# Side-chain swaps in a minibinder against an archaeal Nmd3 protein

The target is an archaeal Nmd3 N-terminal domain-containing protein, or possibly one domain of it.

Target sequence: MVRSLVGKHNKYFEGILQLRNPNQKVVDFVNNDLKNGNIAVSKAEEVKNGVDYYLSDNDYTLALSKRLQQKFGGEVKISSTLHTKIRGKDAYRVTALFRLPSFSKGDLVDYGGDEFIVKAMGKDIVLIGHGKNTKKHHLRYREMSQIKKIDRENVED

Starting binder sequence: QESEDEEIREFLRYMRRQYRRLVRELDEDGRDLDEDDLDFMLRQPKLALEELIEFLMDNREKMTEENFKILMEIIEMFMELIEKIKRMIRRKQ

Structure prediction before any mutation:
């Protein structure tokens, strides 16, 4: 019947995008994407390991998380809860987590005790063996915590 | 009226399923979850609680006493889950 202002102000909030381990390029991408999409942001909050964006559109929140994975590579987690119907339509609130890996394409990494080069970061992570290692792996982003960047700034011996 | 009661019961069943799913996910993964994963998991029950409260405010006068009691039980369940996850986060800090 009558919508309270308290419940009404949450209409700008149908999704939360949680960025974790972002770099400046990721933050700039999100801010630019939001501006170009003319999406209302009710809150942007810095947290320990990233930024939380409270967004007015759940489908956009989901789509942005997918664009982040496509652009940068990284883990995406999605959850949703049925939101109270608005004007006879089902609505959902979405939380999307995007976690940027600590490695990039071309990096030397450790996986399972062996050394690899990150060959590609597209729909999945492609590792190719480094040195005498001839192995190749296709890993899901949800497995990326098992991959550790090797930082060899000093190779002289 | 009976259609309204069934719609209310469907919502209550949905929310109870969401609660059980969240508890299961927390139990299966809880020791391996870092602070960021726990924070992600915390958002779902917080959002669910907001929906439950809005549902209560919108539907209280249409609600049978039985359905009202069930709704209040579900609200308490989500409040307890939220506190449990918050405690787990504090232990990681």
């Amino acid at each position: 019947m009558v919508r309270s202002l308290v419940g009404k102000h949450n209409k700008y909030f149908e999704g939360i995008l949680q960025l974790r381990n972002p770099n400046q390029k990721v933050v700039d991408f999100v801010n630019n994407d939001l501006k170009n999409g003319n999406i209302a942001v009710s809150k942007a909050e810095e947290v320990k390991n990233g930024v939380d964006y409270y967004l007015s559109d759940n489908d956009y929140t989901l789509a942005l998380s997918k664009r982040l994975q496509q652009k940068f590579g990284g883990e995406v987690k999605i959850s949703s809860t049925l939101h109270t119907k608005i004007r006879g339509k089902d609505a959902y609130r979405v939380t999307a987590l995007f976690r940027l890996p600590s490695f990039s394409k071309g990096d030397l990494v450790d996986y399972g005790g062996d050394e690899f080069i990150v060959k590609a970061m597209g729909k999945d992570i492609v590792l190719i063996g480094h040195g005498k290692n001839t192995k190749k792996h296709h890993l899901r982003y949800r497995e990326m915590s098992q991959i550790k960047k090797i930082d060899r700034e000093n190779v002289e011996d | 009226q009976e259609s309204e009661d069934e719609e209310i019961r469907e919502f209550l069943r949905y929310m109870r399923r969401q609660y059980r799913r969240l508890v299961r996910e927390l139990d299966e993964d809880g020791r391996d979850l870092d602070e960021d994963d726990l924070d992600f998991m915390l958002r779902q029950p917080k959002l669910a609680l907001e929906e439950l409260i809005e549902f209560l405010m919108d539907n209280r006068e249409k609600m049978t006493e039985e359905n009202f009691k069930i709704l209040m039980e579900i609200i308490e369940m989500f409040m307890e889950l939220i506190e449990k996850i918050k405690r787990m986060i504090r232990r990681k800090q």

All structures and changes in binding described here are computed predictions, and none was measured.

## Arg21 to Glu, Asp37 to Ala and Glu54 to Val

The binder's Asp37, on helix 2, forms salt bridges with the target's Lys77 and Arg99. Arg21 on helix 1 only grazes target Ser80, and Glu54 on helix 2 brushes target His83 and Arg93. This mutant is predicted to bind far worse than the starting design, which remains the incumbent, the best design so far. No reliable bound structure emerges. Losing the charge at position 37 is a plausible cause, but the swaps cannot be separated.

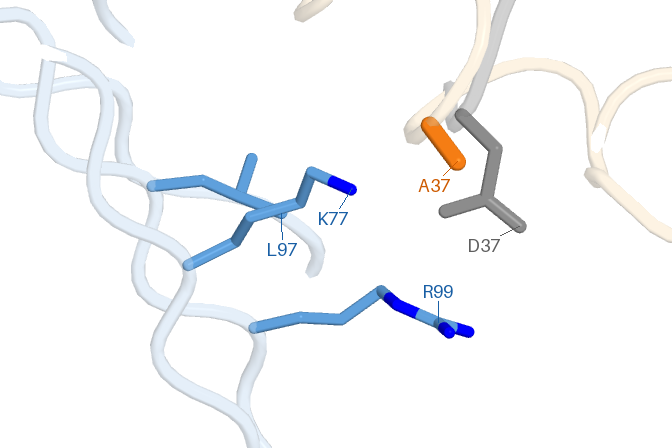
Asp37 to Ala, with the old side chain in gray, the new one in orange and target Lys77, Leu97 and Arg99 in blue. Throughout, dashed lines are the polar contacts of just the one model drawn; the description keeps to bonds found in a majority of the models.

## Asp37 to Gly, Arg43 to Gln and Leu47 to Lys

All three swaps lie on helix 2. Asp37 pairs with target Lys77 and Arg99, and Leu47 rests on target Phe13 and Arg93. Arg43 lies against the target's Ile16 and Thr95, bridges to its Asp52 and hydrogen-bonds to its Tyr54. Predicted binding is far worse, and the swaps are dropped. The binder's placement is uncertain. Glycine may loosen the helix as well as removing a charge, and lysine may be repelled by target Arg93.

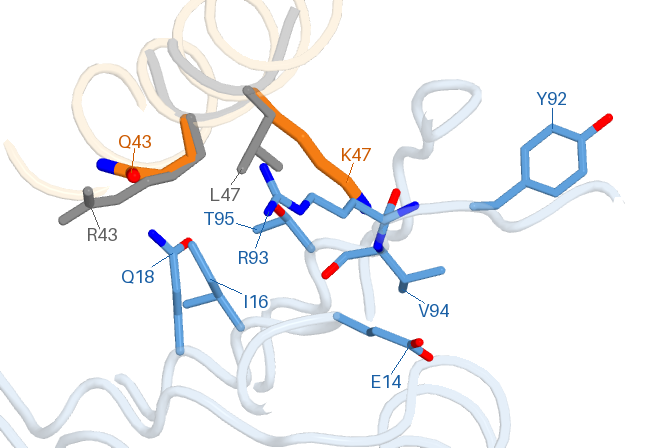
Arg43 to Gln and Leu47 to Lys, overlaid on the earlier design's pose near target Ile16, Gln18, Arg93 and Thr95.

## Asp36 to Glu

Early in helix 2, Asp36 nestles against the target's Arg20 and Asn49, with a salt bridge to the first and a hydrogen bond to the second. With glutamate there, the design is predicted to bind far worse, so Asp36 stays. There is no dependable complex to inspect, but because the charge is unchanged, the extra length probably fits this spot poorly.

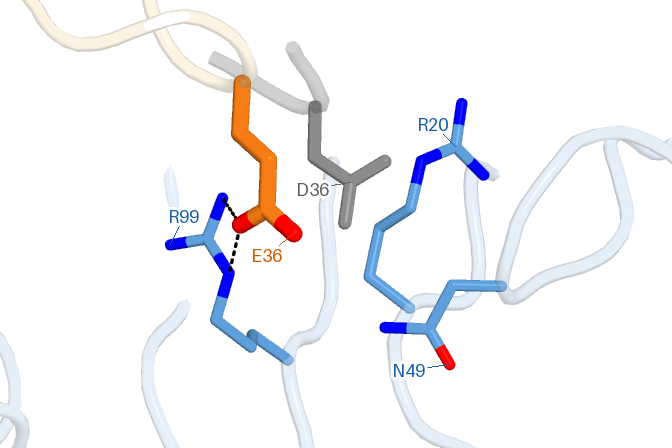
Asp36 to Glu beside target Arg20, Asn49 and Arg99.

## Arg43 to Tyr

An aromatic ring replaces the flexible helix 2 arginine that reaches target Ile16, Asp52, Tyr54 and Thr95. The mutant is predicted to bind much worse and is set aside. It finds no convincing position on the target. The salt bridge to Asp52 is necessarily gone, though the trouble may instead be fitting a broad, rigid ring against the target's strands.

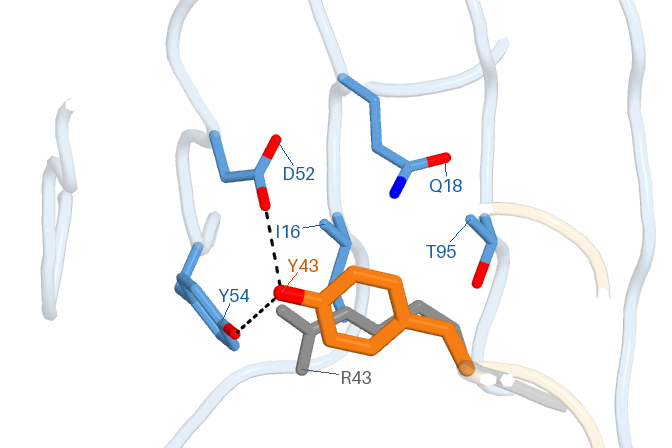
Arg43 to Tyr among target Ile16, Gln18, Asp52, Tyr54 and Thr95.

## Asn59 to Tyr

Asn59 sits far along helix 2 and has no lasting contact with the target. The tyrosine mutant is predicted to bind better and becomes the incumbent. Its ring just reaches Arg87 in a target loop. A larger side chain may help cover that loop, although so faint a contact hardly explains the gain.

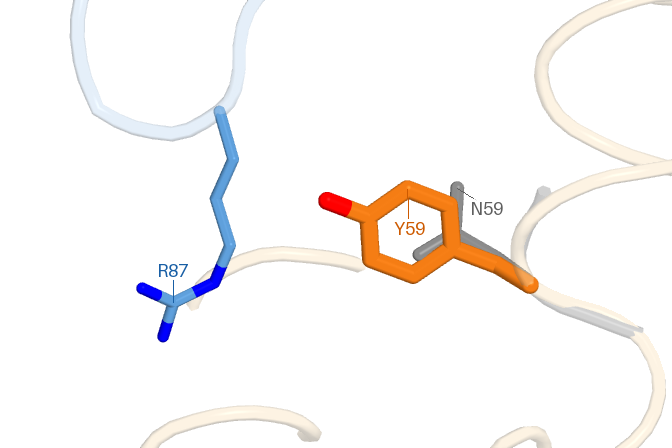
Asn59 to Tyr near target Arg87.

## Asp37 to Glu, Glu51 to Gly and Glu54 to Asp

Three acids on helix 2 change. Asp37 bridges to the target's Lys77 and Arg99, close to its like-charged Glu75. Glu51 leans on target Leu82 and His83, hydrogen-bonding to His83 and the Thr84 backbone, while Glu54 skims target Arg3. The combination is predicted to bind far worse, leaving the incumbent in place. Without a trustworthy complex, the contacts cannot show which swap is responsible.

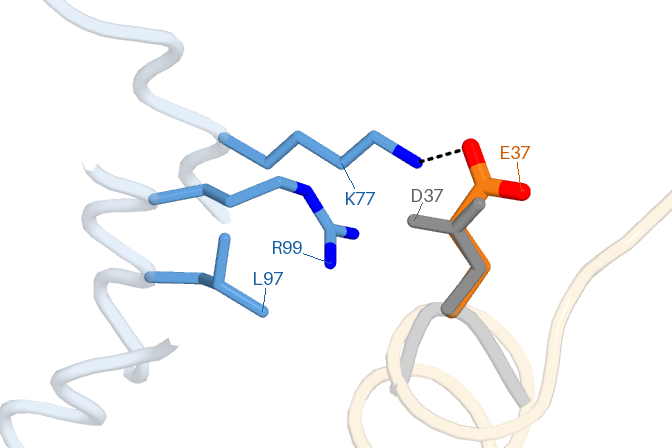
Asp37 to Glu beside target Lys77, Leu97 and Arg99.

## Phe40 to Ile

Phe40 on helix 2 lies across the target's strands, touching Lys77, Ile78, Ser79, Thr95 and Leu97. Isoleucine makes predicted binding far worse and is not kept. No clear binding arrangement remains. Both residues are hydrophobic, so the likely issue is shape: a short, branched side chain cannot cover the same surface as a flat ring.

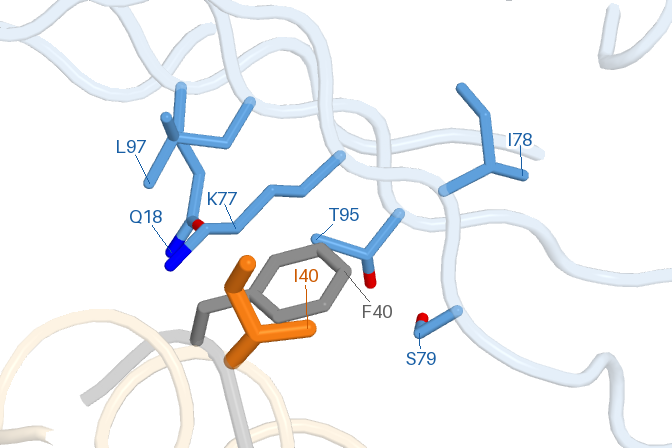
Phe40 to Ile against target Lys77, Ile78, Ser79, Thr95 and Leu97.

## Arg21 to His, Phe40 to Tyr and Glu51 to Gln

This mutant adds a hydroxyl to the ring lying on target Thr95 and Leu97. It also neutralizes Glu51, which meets target Leu82, His83 and Thr84, and replaces Arg21 at the fringe near target Ser80. It is predicted to bind far worse than the incumbent and is discarded. Its contacts cannot be read reliably. The hydroxyl may lack room or a partner, but the other swaps could also contribute.

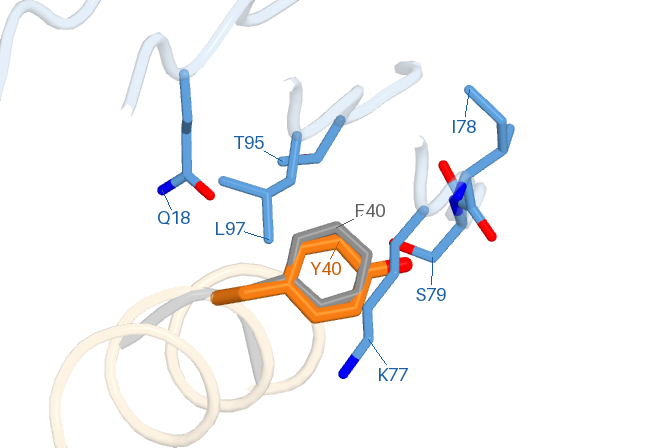
Phe40 to Tyr, superimposed on the earlier design's pose with target Gln18, Lys77, Ser79, Thr95 and Leu97.

## Met15 to His and Phe55 to Val

Neither Met15 on helix 1 nor Phe55 on helix 2 touches the target consistently. The pair is predicted to bind better, and both swaps carry forward. His15 now lightly meets target Leu82, Val55 still has no regular partner, and binder Glu51 loses its hydrogen bond to the target's Thr84 backbone. These contacts do not account for the improvement, and neither swap can be credited alone.

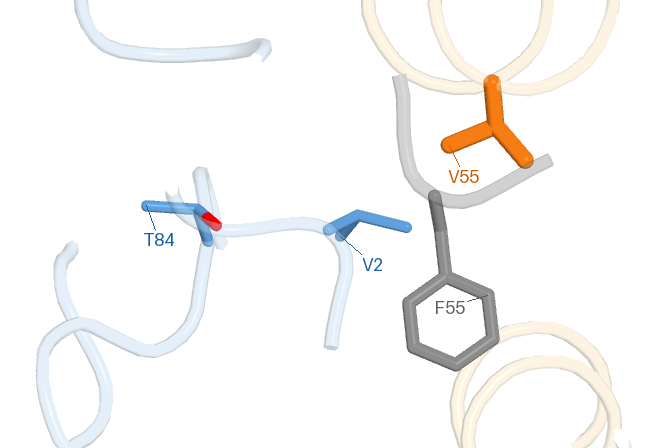
Phe55 to Val, shown with target Val2 and Thr84.

## Phe40 to Leu, Val55 to Tyr and Asp58 to Asn

Of these helix 2 residues, only Phe40 engages the target steadily, on the patch from Lys77 to Ser79 plus Thr95 and Leu97. Binding is predicted to be far worse, so the incumbent stands. The mutant has no well-defined placement. Loss of the ring is the natural suspect, given the isoleucine result, though leucine is not tested alone.

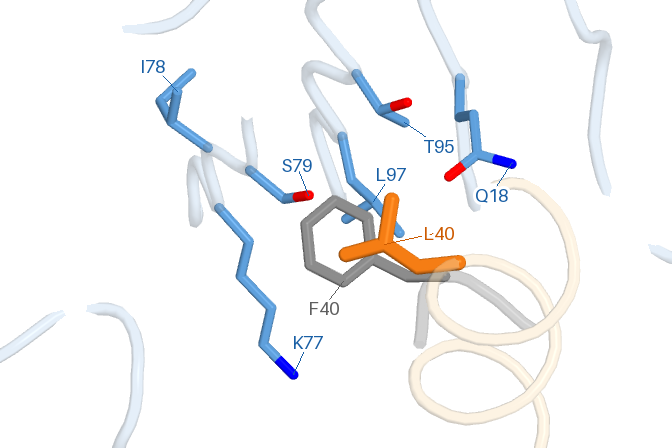
Phe40 to Leu against target Lys77, Ile78, Ser79, Thr95 and Leu97.

## Glu10 to Pro, Asp39 to Ala and Glu54 to Asp

Asp39 on helix 2 hydrogen-bonds to target Gln18 and bridges to target Arg20, near the target's like-charged Asp52. Glu10 on helix 1 and Glu54 on helix 2 have no persistent partners. Together the swaps give far worse predicted binding, and none is retained. The complex is too uncertain to interpret. Proline could disrupt helix 1, alanine gives up a salt bridge, and the shorter acid at position 54 may matter too.

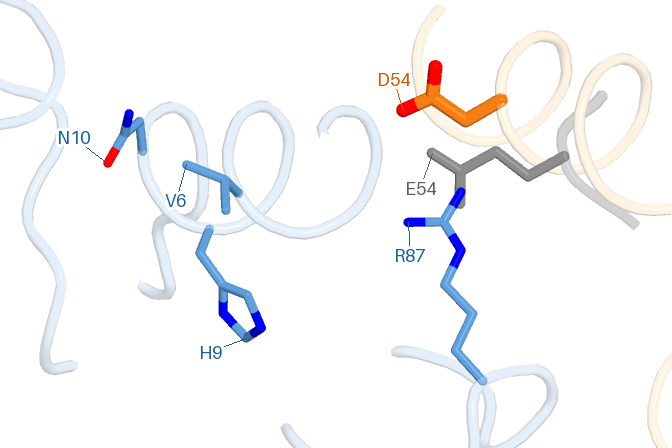
Glu54 to Asp, shown with target Val6, His9, Asn10 and Arg87.

## Glu7 to Asp, Asp37 to Glu and Arg43 to Gln

Glu7 on helix 1 makes no sustained contact. On helix 2, Asp37 pairs with target Lys77 and Arg99, and Arg43 engages target Ile16, Asp52, Tyr54 and Thr95. This mutant is predicted to bind better and takes over as the incumbent.

Asp7 now rests on target Ile86, as does binder Phe11. Glu37 keeps the salt bridges and also lies against Lys77. Gln43 retains only Thr95, while binder Leu47 picks up target Ile16. No swap is isolated, but the salt bridge from position 43 appears dispensable. The earlier losses involving Gln43 or Glu37 therefore probably owe more to their companion swaps or background.

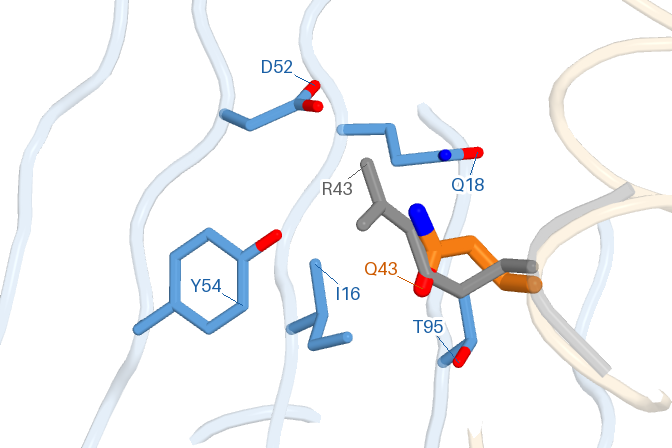
Arg43 to Gln among target Ile16, Gln18, Asp52, Tyr54 and Thr95.

## Glu4 to Asp

Near the start of helix 1, Glu4 lies along target Arg87 and forms a salt bridge with it. The mutant is predicted to bind about as well as the incumbent, which is kept. Asp4 only brushes Arg87, and binder Tyr59 loses a hydrogen bond to the target's Ile86 backbone. These peripheral interactions seem to contribute little.

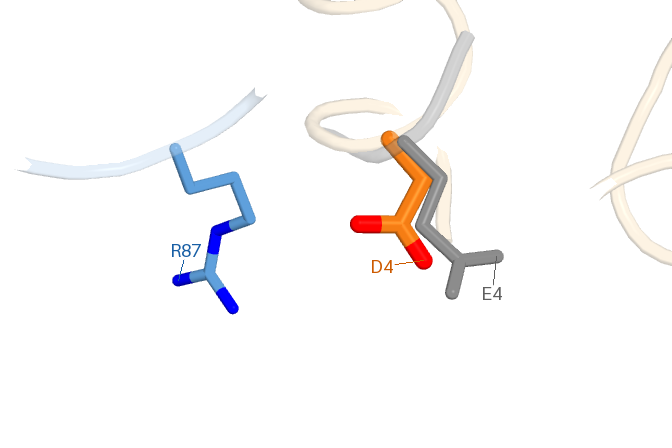
Glu4 to Asp beside target Arg87.

## Glu51 to Gly

In the incumbent, Glu51 on helix 2 presses against target His83, hydrogen-bonds to it and bridges to target Arg93. Predicted binding is better with glycine, and the swap is adopted.

Gly51 scarcely reaches His83, but helix 1 gains contacts: Glu10 meets target Lys85, and Phe11 shifts from target Ile86 to Leu82 and His83. Hydrogen bonds from binder Asp39 to target Gln18 and from binder Tyr59 to the Ile86 backbone disappear. Removing the side chain may let this stretch of the target settle against helix 1. The result also casts suspicion on Glu54 to Asp in the earlier triple mutant containing Gly51, although the background differs.

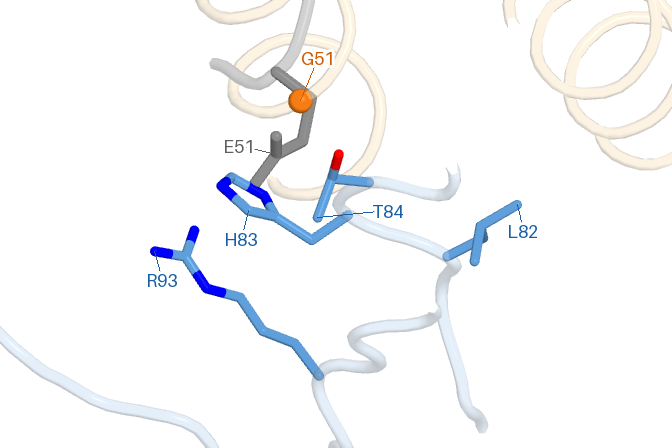
Glu51 to Gly near target Leu82, His83, Thr84 and Arg93.

## Asp36 to Asn

Asp36 on helix 2 now bridges to target Arg20 and Arg99 and hydrogen-bonds to target Asn49. Its neutral counterpart is predicted to bind worse and is not carried forward. Asn36 merely rests against Arg20. Since the size is nearly unchanged, the missing charge is the likely cause. Taken with the glutamate mutant, this suggests that both charge and length matter here.

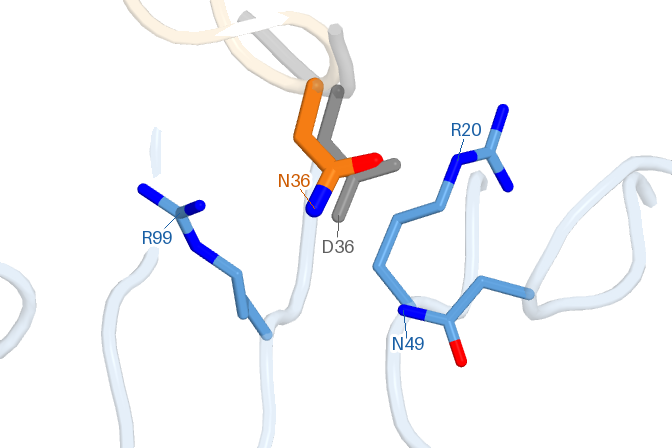
Asp36 to Asn beside target Arg20, Asn49 and Arg99.

## Asp7 to Phe, Ile8 to Asp and Asp39 to Leu

On helix 1, Asp7 and Ile8 both touch target Ile86, and Asp7 hydrogen-bonds to the target's Arg87 backbone. Asp39 on helix 2 pairs with target Arg20. The prediction is for far worse binding, and the incumbent holds. No credible complex is obtained. A charge beside hydrophobic Ile86, or the loss of either aspartate's polar contact, could be responsible.

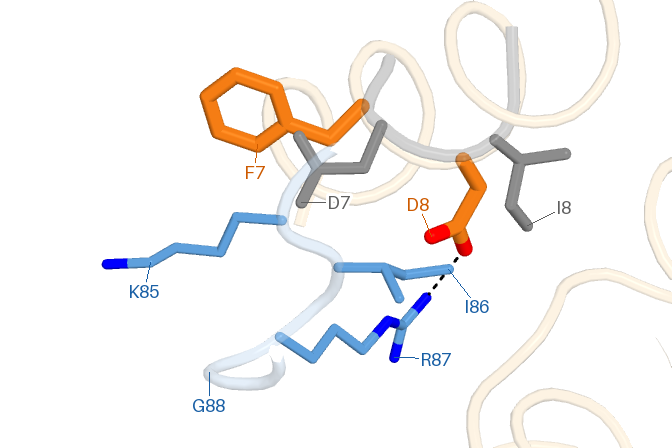
Asp7 to Phe and Ile8 to Asp by target Lys85, Ile86, Arg87 and Gly88.

## His15 to Tyr

His15 on helix 1 now hydrogen-bonds to the backbone of target Leu82. The tyrosine version is predicted to bind worse, so histidine stays. Tyr15 keeps that bond, but binder Asp7, Glu10 and Phe11 lose their respective contacts with the target's Arg87 backbone, Lys85 and His83. The larger ring may nudge helix 1 away from the loop.

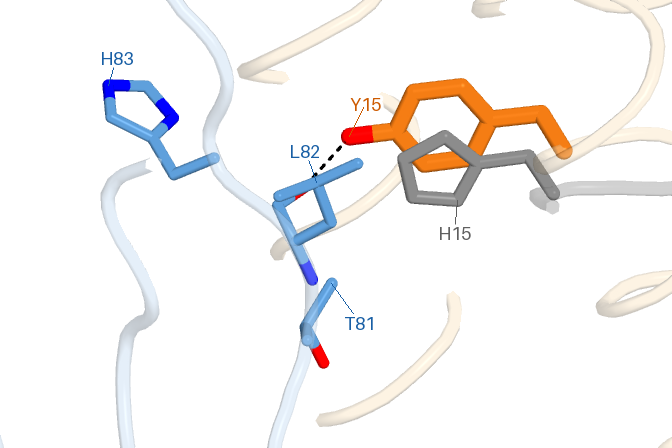
His15 to Tyr beside target Thr81, Leu82 and His83.

## The final design

The best design overall carries Glu7 to Asp, Met15 to His, Asp37 to Glu, Arg43 to Gln, Glu51 to Gly, Phe55 to Val and Asn59 to Tyr. It is predicted to bind far better than the start, and its interface is modelled with confidence.

Final binder sequence: QESEDEDIREFLRYHRRQYRRLVRELDEDGRDLDEDELDFMLQQPKLALEGLIEVLMDYREKMTEENFKILMEIIEMFMELIEKIKRMIRRKQ

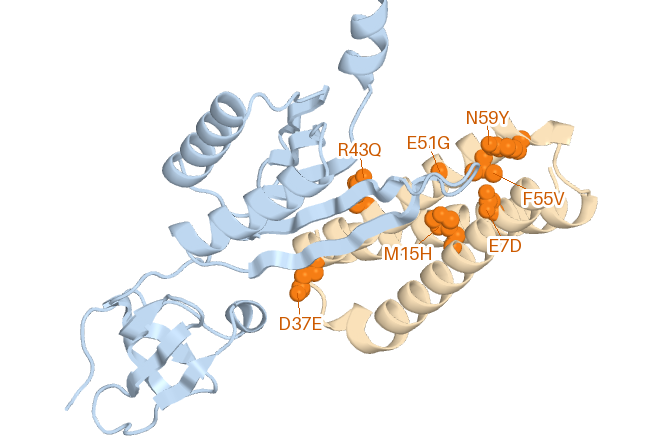
The whole final complex, with the target in pale blue, the binder in pale orange and side chains that differ from the start as orange spheres.

## What this target wants from a binder

The predictions favor an acidic cluster at binder positions 34 to 37 and 39, facing the target's Arg20, Lys48, Lys77 and Arg99. Position 36 does best as aspartate, while position 37 accepts either acid. On the target's strands, they favor phenylalanine at binder position 40, accompanied by Leu47 and a flexible glutamine or arginine at 43.

Along the target's Ser80 to Arg87 stretch, the favored design uses Asp7, Tyr14 and His15 to hydrogen-bond to the backbone. Its Phe11 covers target Leu82 to Thr84, and its Ile8, Val55 and Tyr59 gather around target Ile86. Glycine at binder position 51 appears to make room for this fit.

The predictions argue against lengthening or neutralizing the binder's Asp36, replacing Phe40, or putting tyrosine at 15 or 43. Removing the acid at 37 or 39 and shortening Glu54 also look risky, although that evidence comes only from combined swaps.